# Side-chain swaps in a minibinder against a putative restriction endonuclease

The target is a putative restriction endonuclease domain-containing protein from Bacillota.

Target sequence: MTKDKPSKPDNRIKEQPVTYDDYARLPDDGIRYEINNGRLEAMTPGPNAVHQFVVQQIEHRMLQKCASDFIVISSPIDVILSETEVRQPDIVMIRRDRLSIITKRGIEGPPDLVVEVLSPFSAKRDRQQKLHAYAKYAIPEYWIVDVNNELLELYVLTKEQYTLQEVYFEDEPVVSKQIPCISFTMQEIIESIPELPNF

Starting binder, the initial reference: GEEVDIEIEAPDEIDPKDVEEFKEQLKEMIRNARNAKVPNELGEVLFDAAEVSDYFLATVEGPVVKNEQLRALLGEAIKNRIEELQQ

In silico complex, binder last:
Amino acid sequence: MTKDKPSKPDNRIKEQPVTYDDYARLPDDGIRYEINNGRLEAMTPGPNAVHQFVVQQIEHRMLQKCASDFIVISSPIDVILSETEVRQPDIVMIRRDRLSIITKRGIEGPPDLVVEVLSPFSAKRDRQQKLHAYAKYAIPEYWIVDVNNELLELYVLTKEQYTLQEVYFEDEPVVSKQIPCISFTMQEIIESIPELPNF
Amino acid sequence: GEEVDIEIEAPDEIDPKDVEEFKEQLKEMIRNARNAKVPNELGEVLFDAAEVSDYFLATVEGPVVKNEQLRALLGEAIKNRIEELQQ
Repeated sequence: MTKDKPSKPDNRIKEQPVTYDDYARLPDDGIRYEINNGRLEAMTPGPNAVHQFVVQQIEHRMLQKCASDFIVISSPIDVILSETEVRQPDIVMIRRDRLSIITKRGIEGPPDLVVEVLSPFSAKRDRQQKLHAYAKYAIPEYWIVDVNNELLELYVLTKEQYTLQEVYFEDEPVVSKQIPCISFTMQEIIESIPELPNF
Repeated sequence: GEEVDIEIEAPDEIDPKDVEEFKEQLKEMIRNARNAKVPNELGEVLFDAAEVSDYFLATVEGPVVKNEQLRALLGEAIKNRIEELQQ
């Protein structure tokens, strides 16, 4: 399945939505993108090492406890929610009886869980937009991990919007109805981060 | 009106004005959490808390406030309000 090398998109601004197919034809410029309601958005520069430690530690515990029932995938990976909504969350979990949504393009459909680990200076508006987008596309559970404040926010989908179900911190075990095998605390995640003398 | 009594542990070399600004923002976030009418307003408080921590930590050369106080005070206010709103 070979295609002609994609050309860069026409930079003339028209109010036409960008689709996954439009994005997939772009030459590799080394920048990761998301598609937000038809708008191509460059992702911030690569996350810092602490962000990556936290993603790794959460993923490790997910794999230890949940691998028999769930697939765990961390970014980069495209989650294609529609032709005009494509995201790259830090971690997704997909029930093993739903592997059909994993295709050559990425994940074509709603995961059972999406996790975002905040990077410094992420805009509040971008977080609000992601919260809305994940709810719109029926992802049943969404976690936001705030490393600096050492909090995990757990949102559940109720009808067509998220409700903040709980906030977890310190030694309280995270409890998830979508992922009942989950068993870790924010204290464990934070304490796993090594001291970084020049950070 | 309710007063939020906040004690902040900060290194001596940190500018007291920065500590006081952080205290005032934390007090406001706790008041907003206690007065939230729907769970989405608590989510907004959490978004504010992330932004405040980003800017405050970037402004000072080390932790001015141990995250324990923010977690204990704001986290408990949010947890309590979640329970109240779940009727």

All structures and effects on binding here are computational predictions, not measurements.

## 1. Position 42

Problem: The binder's Leu42, in helix 2, only grazes the target's Leu164. What happens with arginine in place of Leu42?

Solution: The variant comes out far behind in the prediction, with no reliable binding pose. Such a light contact hardly explains this, so leucine may matter for the binder's own packing.

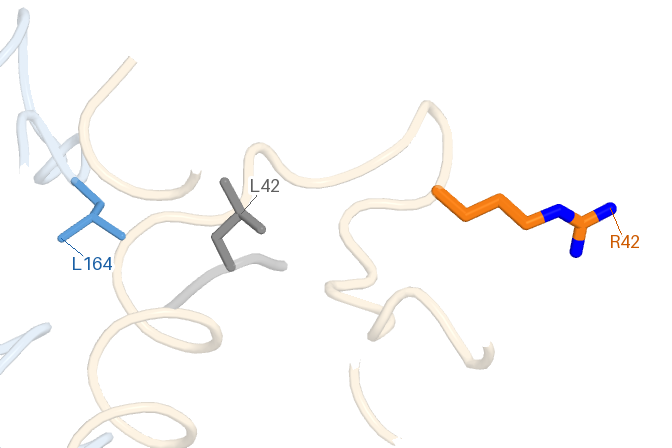
Arginine (orange) in place of Leu42 (gray), overlaid on the reference pose near target Leu164 (blue). These views use one predicted model apiece and draw its polar contacts as dashes; the discussion ignores those that don't recur across predictions.

## 2. Position 75

Problem: Binder Gly75, in helix 3, lies just within reach of target Val167 and Phe169. How does tyrosine in place of Gly75 fare?

Solution: The swap is predicted to be neutral and is not kept. Tyrosine hydrogen-bonds to target Asn149 and rests against Leu151 and Phe169. Losses elsewhere, including binder Asn67's hydrogen bond to target Asn148, may offset these gains.

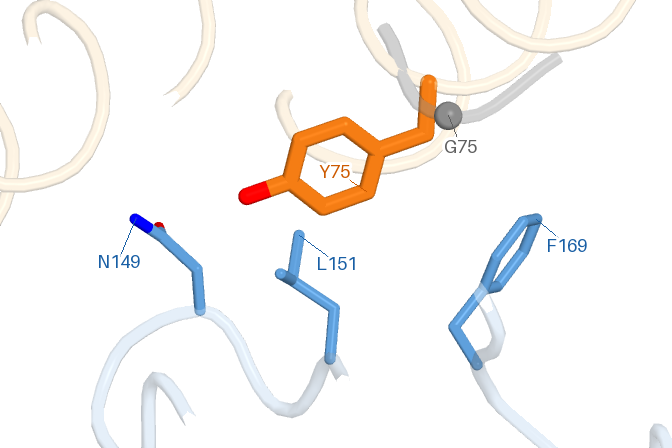
Tyrosine in place of Gly75, with target Asn149, Leu151 and Phe169.

## 3. Positions 39 and 49

Problem: In binder helix 2, Pro39 rests on target Thr163, and the backbone of Ala49 hydrogen-bonds to target Asn149. What about tryptophan in place of Pro39 with tyrosine in place of Ala49?

Solution: The calculation strongly disfavors the pair and yields no dependable complex. Either large ring might crowd the interface, but their effects cannot be separated.

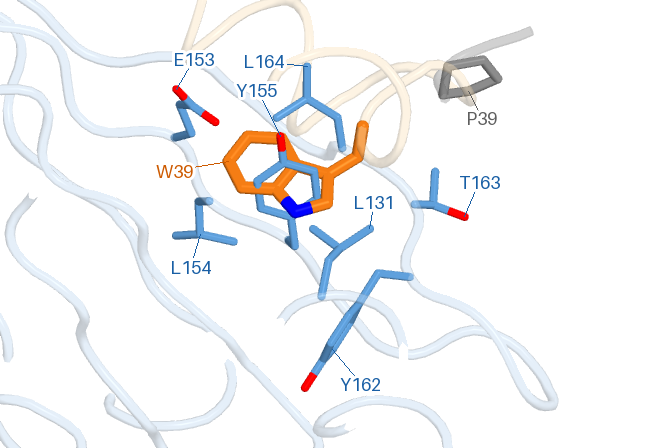
Tryptophan in place of Pro39, overlaid on the reference pose near target Tyr155, Tyr162, Thr163 and Leu164.

## 4. Position 42

Problem: Methionine in place of Leu42 puts a flexible, nonpolar side chain where the binder brushes target Leu164. Where does this variant rank?

Solution: It ranks far lower, and its placement is uncertain. Since methionine and arginine both fare badly, the position probably depends on leucine's branched shape, beyond simple hydrophobicity.

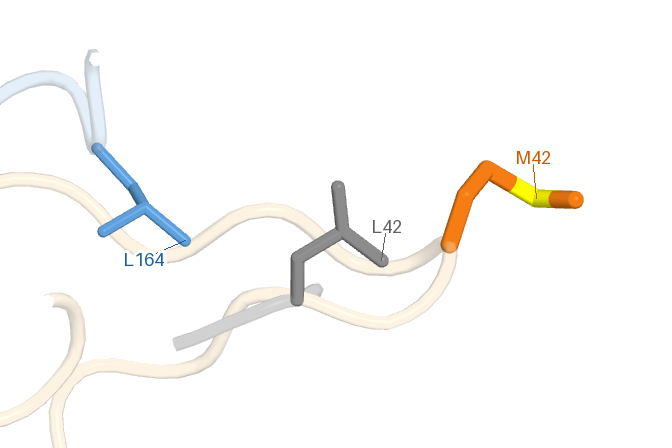
Methionine in place of Leu42, overlaid on the reference pose near target Leu164.

## 5. Positions 67 and 82

Problem: In binder helix 3, Asn67 hydrogen-bonds to the backbone of target Asn148, while Ile82 lies against target Leu164, Gln165 and Glu166. What follows from isoleucine in place of Asn67 and leucine in place of Ile82?

Solution: Together they are predicted to strengthen binding, and this variant becomes the reference. Ile67 only skims target Asn148 and Asn149, and Leu82 rests on Glu166. Elsewhere, binder Asn40 gains a hydrogen bond to the backbone of target Leu164, and the backbone of binder Gly43 gains one to target Arg127, while contacts with target Gln128 fade. The binder may sit slightly differently, though neither swap can be credited alone.

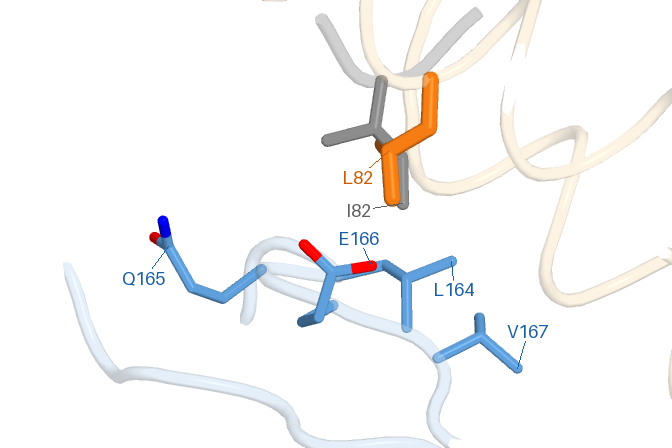
Leucine in place of Ile82, with target Leu164, Gln165, Glu166 and Val167.

## 6. Positions 42 and 48

Problem: On binder helix 2, Leu42 lightly touches target Leu164, and Asp48 now only grazes target Lys124. What do serine in place of Leu42 and proline in place of Asp48 do?

Solution: They are predicted to be highly deleterious, leaving no trustworthy pose. Losing leucine could be enough, given the earlier swaps there, and proline may also distort the helix.

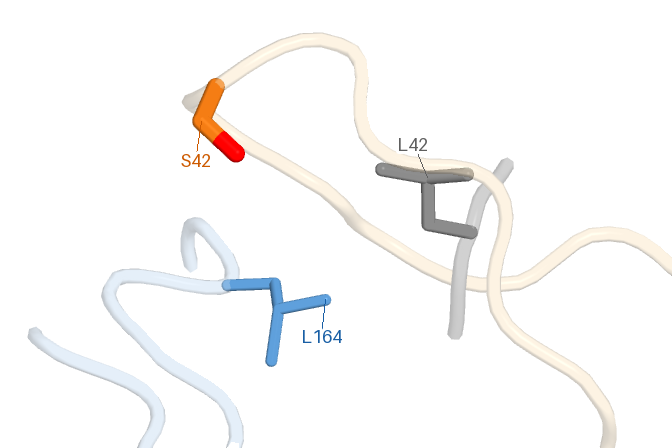
Serine in place of Leu42, overlaid on the reference pose near target Leu164.

## 7. Position 50

Problem: Binder Ala50, in helix 2, makes faint contact with target Leu118, Asp146 and Asn149. What is the effect of glutamine in place of Ala50?

Solution: The variant ranks about level with the reference, so alanine stays. The longer side chain settles against target Leu118 and Asp146, but binder Leu46 and Phe47 lose some packing, which may cancel the benefit.

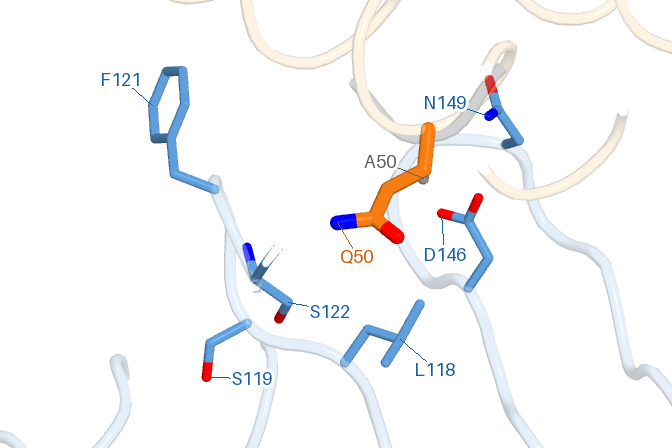
Glutamine in place of Ala50, with target Leu118, Asp146 and Asn149.

## 8. Position 47

Problem: Binder Phe47, in helix 2, nestles against target Ser122, Ala123, Lys124 and Arg127. How does tyrosine in place of Phe47 compare?

Solution: Predicted binding is essentially unchanged, and phenylalanine is retained. Tyrosine keeps most of the packing and hydrogen-bonds to the backbone of target Ser122 and Lys124. Those bonds may only repay the cost of taking its hydroxyl out of water.

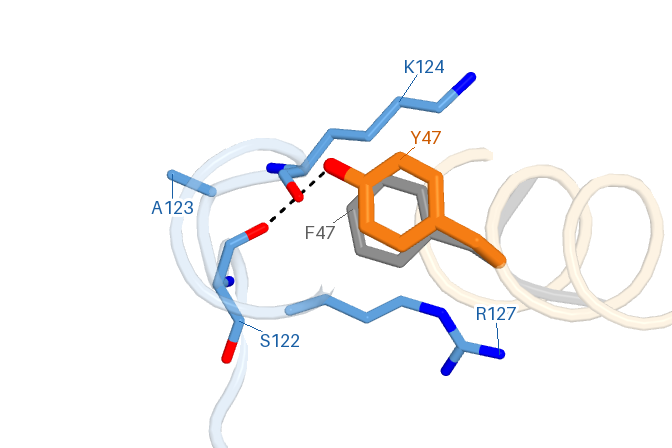
Tyrosine in place of Phe47, with target Ser122, Ala123, Lys124 and Arg127.

## 9. Positions 46 and 49

Problem: In binder helix 2, Leu46 contacts target Leu151, Glu153 and Val167, and Ala49 bonds through its backbone to target Asn149. What comes of methionine in place of Leu46 plus glycine in place of Ala49?

Solution: This variant falls far behind in the prediction, with no credible docking arrangement. Methionine may fit the target's strands less well, or glycine may loosen the helix.

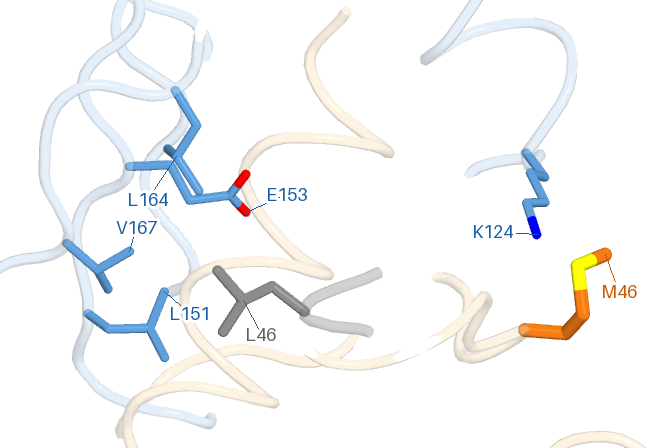
Methionine in place of Leu46, overlaid on the reference pose near target Leu151, Glu153 and Val167.

## 10. Positions 44 and 49

Problem: Binder Glu44, in helix 2, just reaches target Gln128, while Ala49 has its backbone bond to target Asn149. How does the calculation treat aspartate in place of Glu44 with arginine in place of Ala49?

Solution: The pair is heavily disfavored, and no reliable pose emerges. Every variant that replaces Ala49 ranks far lower, suggesting that a small, helix-forming residue suits this spot. Each carries a second swap, however, so that remains an inference.

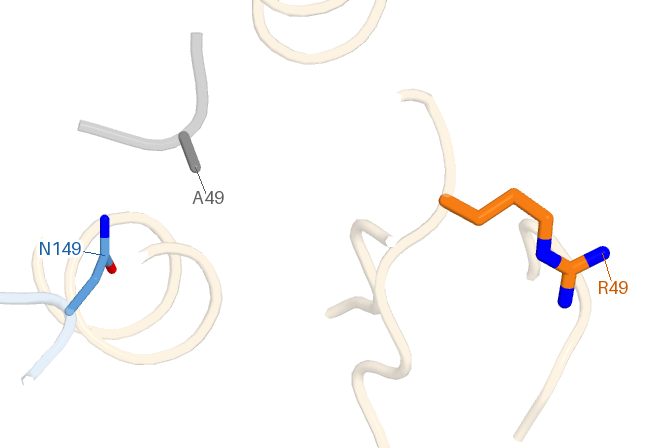
Arginine in place of Ala49, overlaid on the reference pose near target Asn149.

## 11. Position 39

Problem: Binder Pro39 now leans on both Thr163 and Leu164 of the target. What does glutamate in place of Pro39 bring?

Solution: It is predicted to weaken binding sharply, and the complex is poorly defined. Proline's compact, rigid ring probably fits this target strand and shapes the binder's backbone in a way that larger side chains cannot.

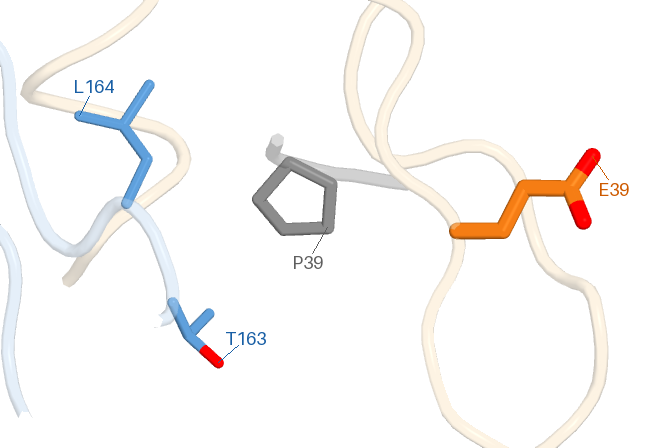
Glutamate in place of Pro39, overlaid on the reference pose near target Thr163 and Leu164.

## 12. Positions 47 and 58

Problem: In binder helix 2, Phe47 meets target Ser122, Ala123, Lys124 and Arg127, and Ala58 sits against target Phe121. Where do glutamate in place of Phe47 and isoleucine in place of Ala58 leave the design?

Solution: It ranks far below the reference, without a convincing pose. Although glutamate could pair with the nearby positive charges, it may be a poor substitute for a ring's broad surface. Isoleucine could also crowd target Phe121.

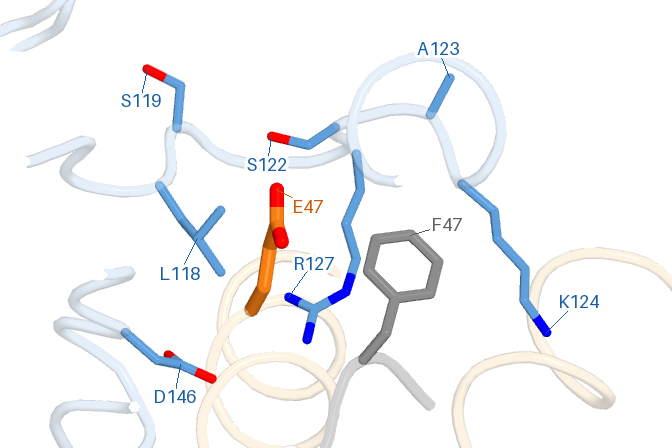
Glutamate in place of Phe47, overlaid on the reference pose near target Ser122, Ala123, Lys124 and Arg127.

## 13. Position 66

Problem: Binder Lys66, in helix 3, has no consistent contact with the target. What happens with leucine in place of Lys66?

Solution: The variant comes out ahead in the prediction and becomes the reference. Leucine makes no lasting target contact either, and a little packing is lost elsewhere, so the contacts do not explain the gain. Leucine might stabilize the binder's own structure.

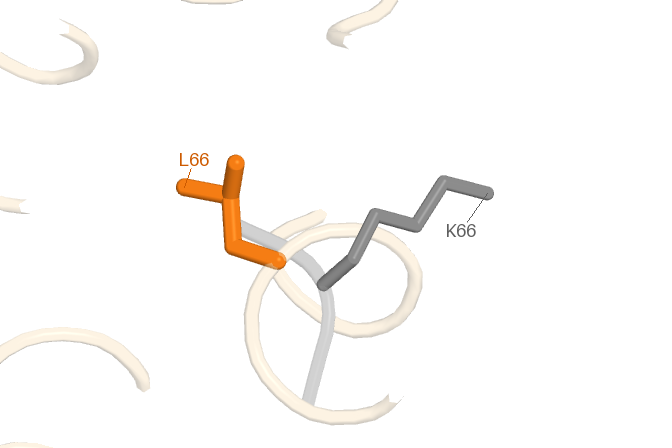
Leucine in place of Lys66, with no target residue close enough to show.

## 14. Position 54

Problem: Binder Asp54, in helix 2, lies against target Pro120 and Phe121, hydrogen-bonding to the Phe121 backbone and to Asn148. How does glycine in place of Asp54 fare?

Solution: The swap is predicted to be severely deleterious, and the binder cannot be placed with confidence. Removing the side chain probably sacrifices the bonds that tie it to these target loops.

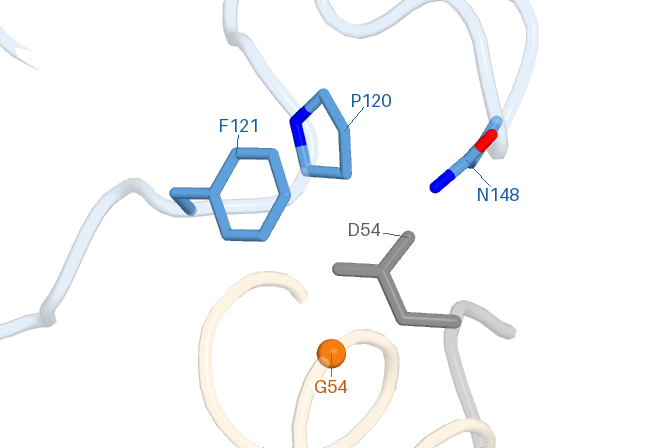
Glycine in place of Asp54, with target Pro120, Phe121 and Asn148.

## 15. Position 39

Problem: With Leu66 in the reference, binder Pro39 still rests on target Thr163 and Leu164. What does glutamate in place of Pro39 do in this setting?

Solution: Again it ranks far lower, with no dependable pose. The apparent preference for proline holds with either residue at binder position 66.

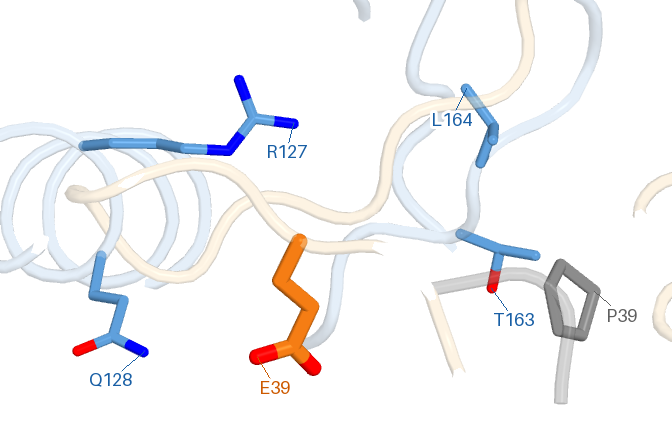
Glutamate in place of Pro39, overlaid on the reference pose near target Arg127, Gln128, Thr163 and Leu164.

## 16. Position 54

Problem: Tyrosine in place of Asp54 puts an aromatic ring where the binder meets target Pro120, Phe121 and Asn148. How does it compare with the reference?

Solution: The calculation strongly disfavors it and gives no reliable complex. With glycine and tyrosine both far behind, the site likely depends on aspartate's short reach and hydrogen-bonding geometry.

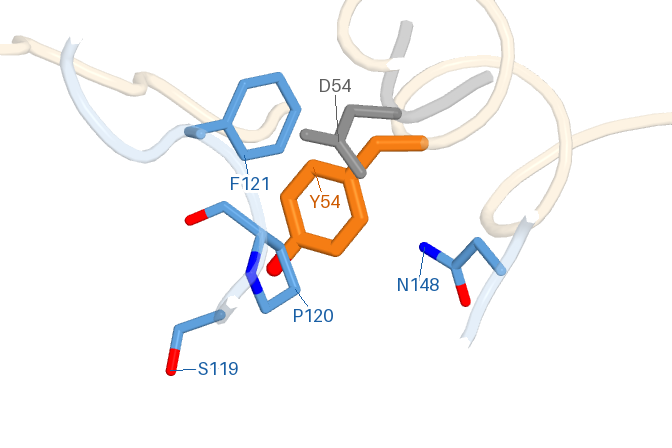
Tyrosine in place of Asp54, overlaid on the reference pose near target Pro120, Phe121 and Asn148.

## What this target wants from a binder

The best design is variant 13, with isoleucine in place of Asn67, leucine in place of Ile82 and leucine in place of Lys66. It ranks far higher than the start, and its interface is confidently predicted.

Its sequence: GEEVDIEIEAPDEIDPKDVEEFKEQLKEMIRNARNAKVPNELGEVLFDAAEVSDYFLATVEGPVVLIEQLRALLGEAIKNRLEELQQ

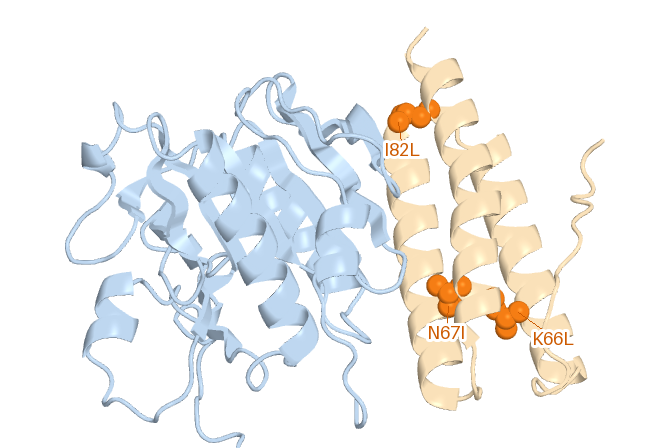
The final complex, with the target pale blue, the binder pale orange and side chains that differ from the start as orange spheres.

On binder helix 2, the predictions favor proline at 39 against target Thr163 and Leu164, leucine at 42 despite its scant contact, and aspartate at 54 bonding to target Phe121 and Asn148. Either phenylalanine or tyrosine serves at 47, beside target Lys124 and Arg127. Binder Leu46, Ala49 and Ala58 seem worth keeping, although that evidence comes only from paired swaps.

On helix 3, the calculation favors leucine at 66 and the combination of Ile67 and Leu82. In the model, binder Arg71 forms salt bridges with target Glu150 and Glu170, and binder Lys79 with target Glu166 and Glu172. Positive charge therefore appears to suit this acidic patch, though no swap tests it.

The predictions argue against replacing binder Pro39, Leu42 or Asp54, even with something as similar as methionine for leucine. They also offer no clear reward for enlarging binder positions 50 or 75 simply to add contacts.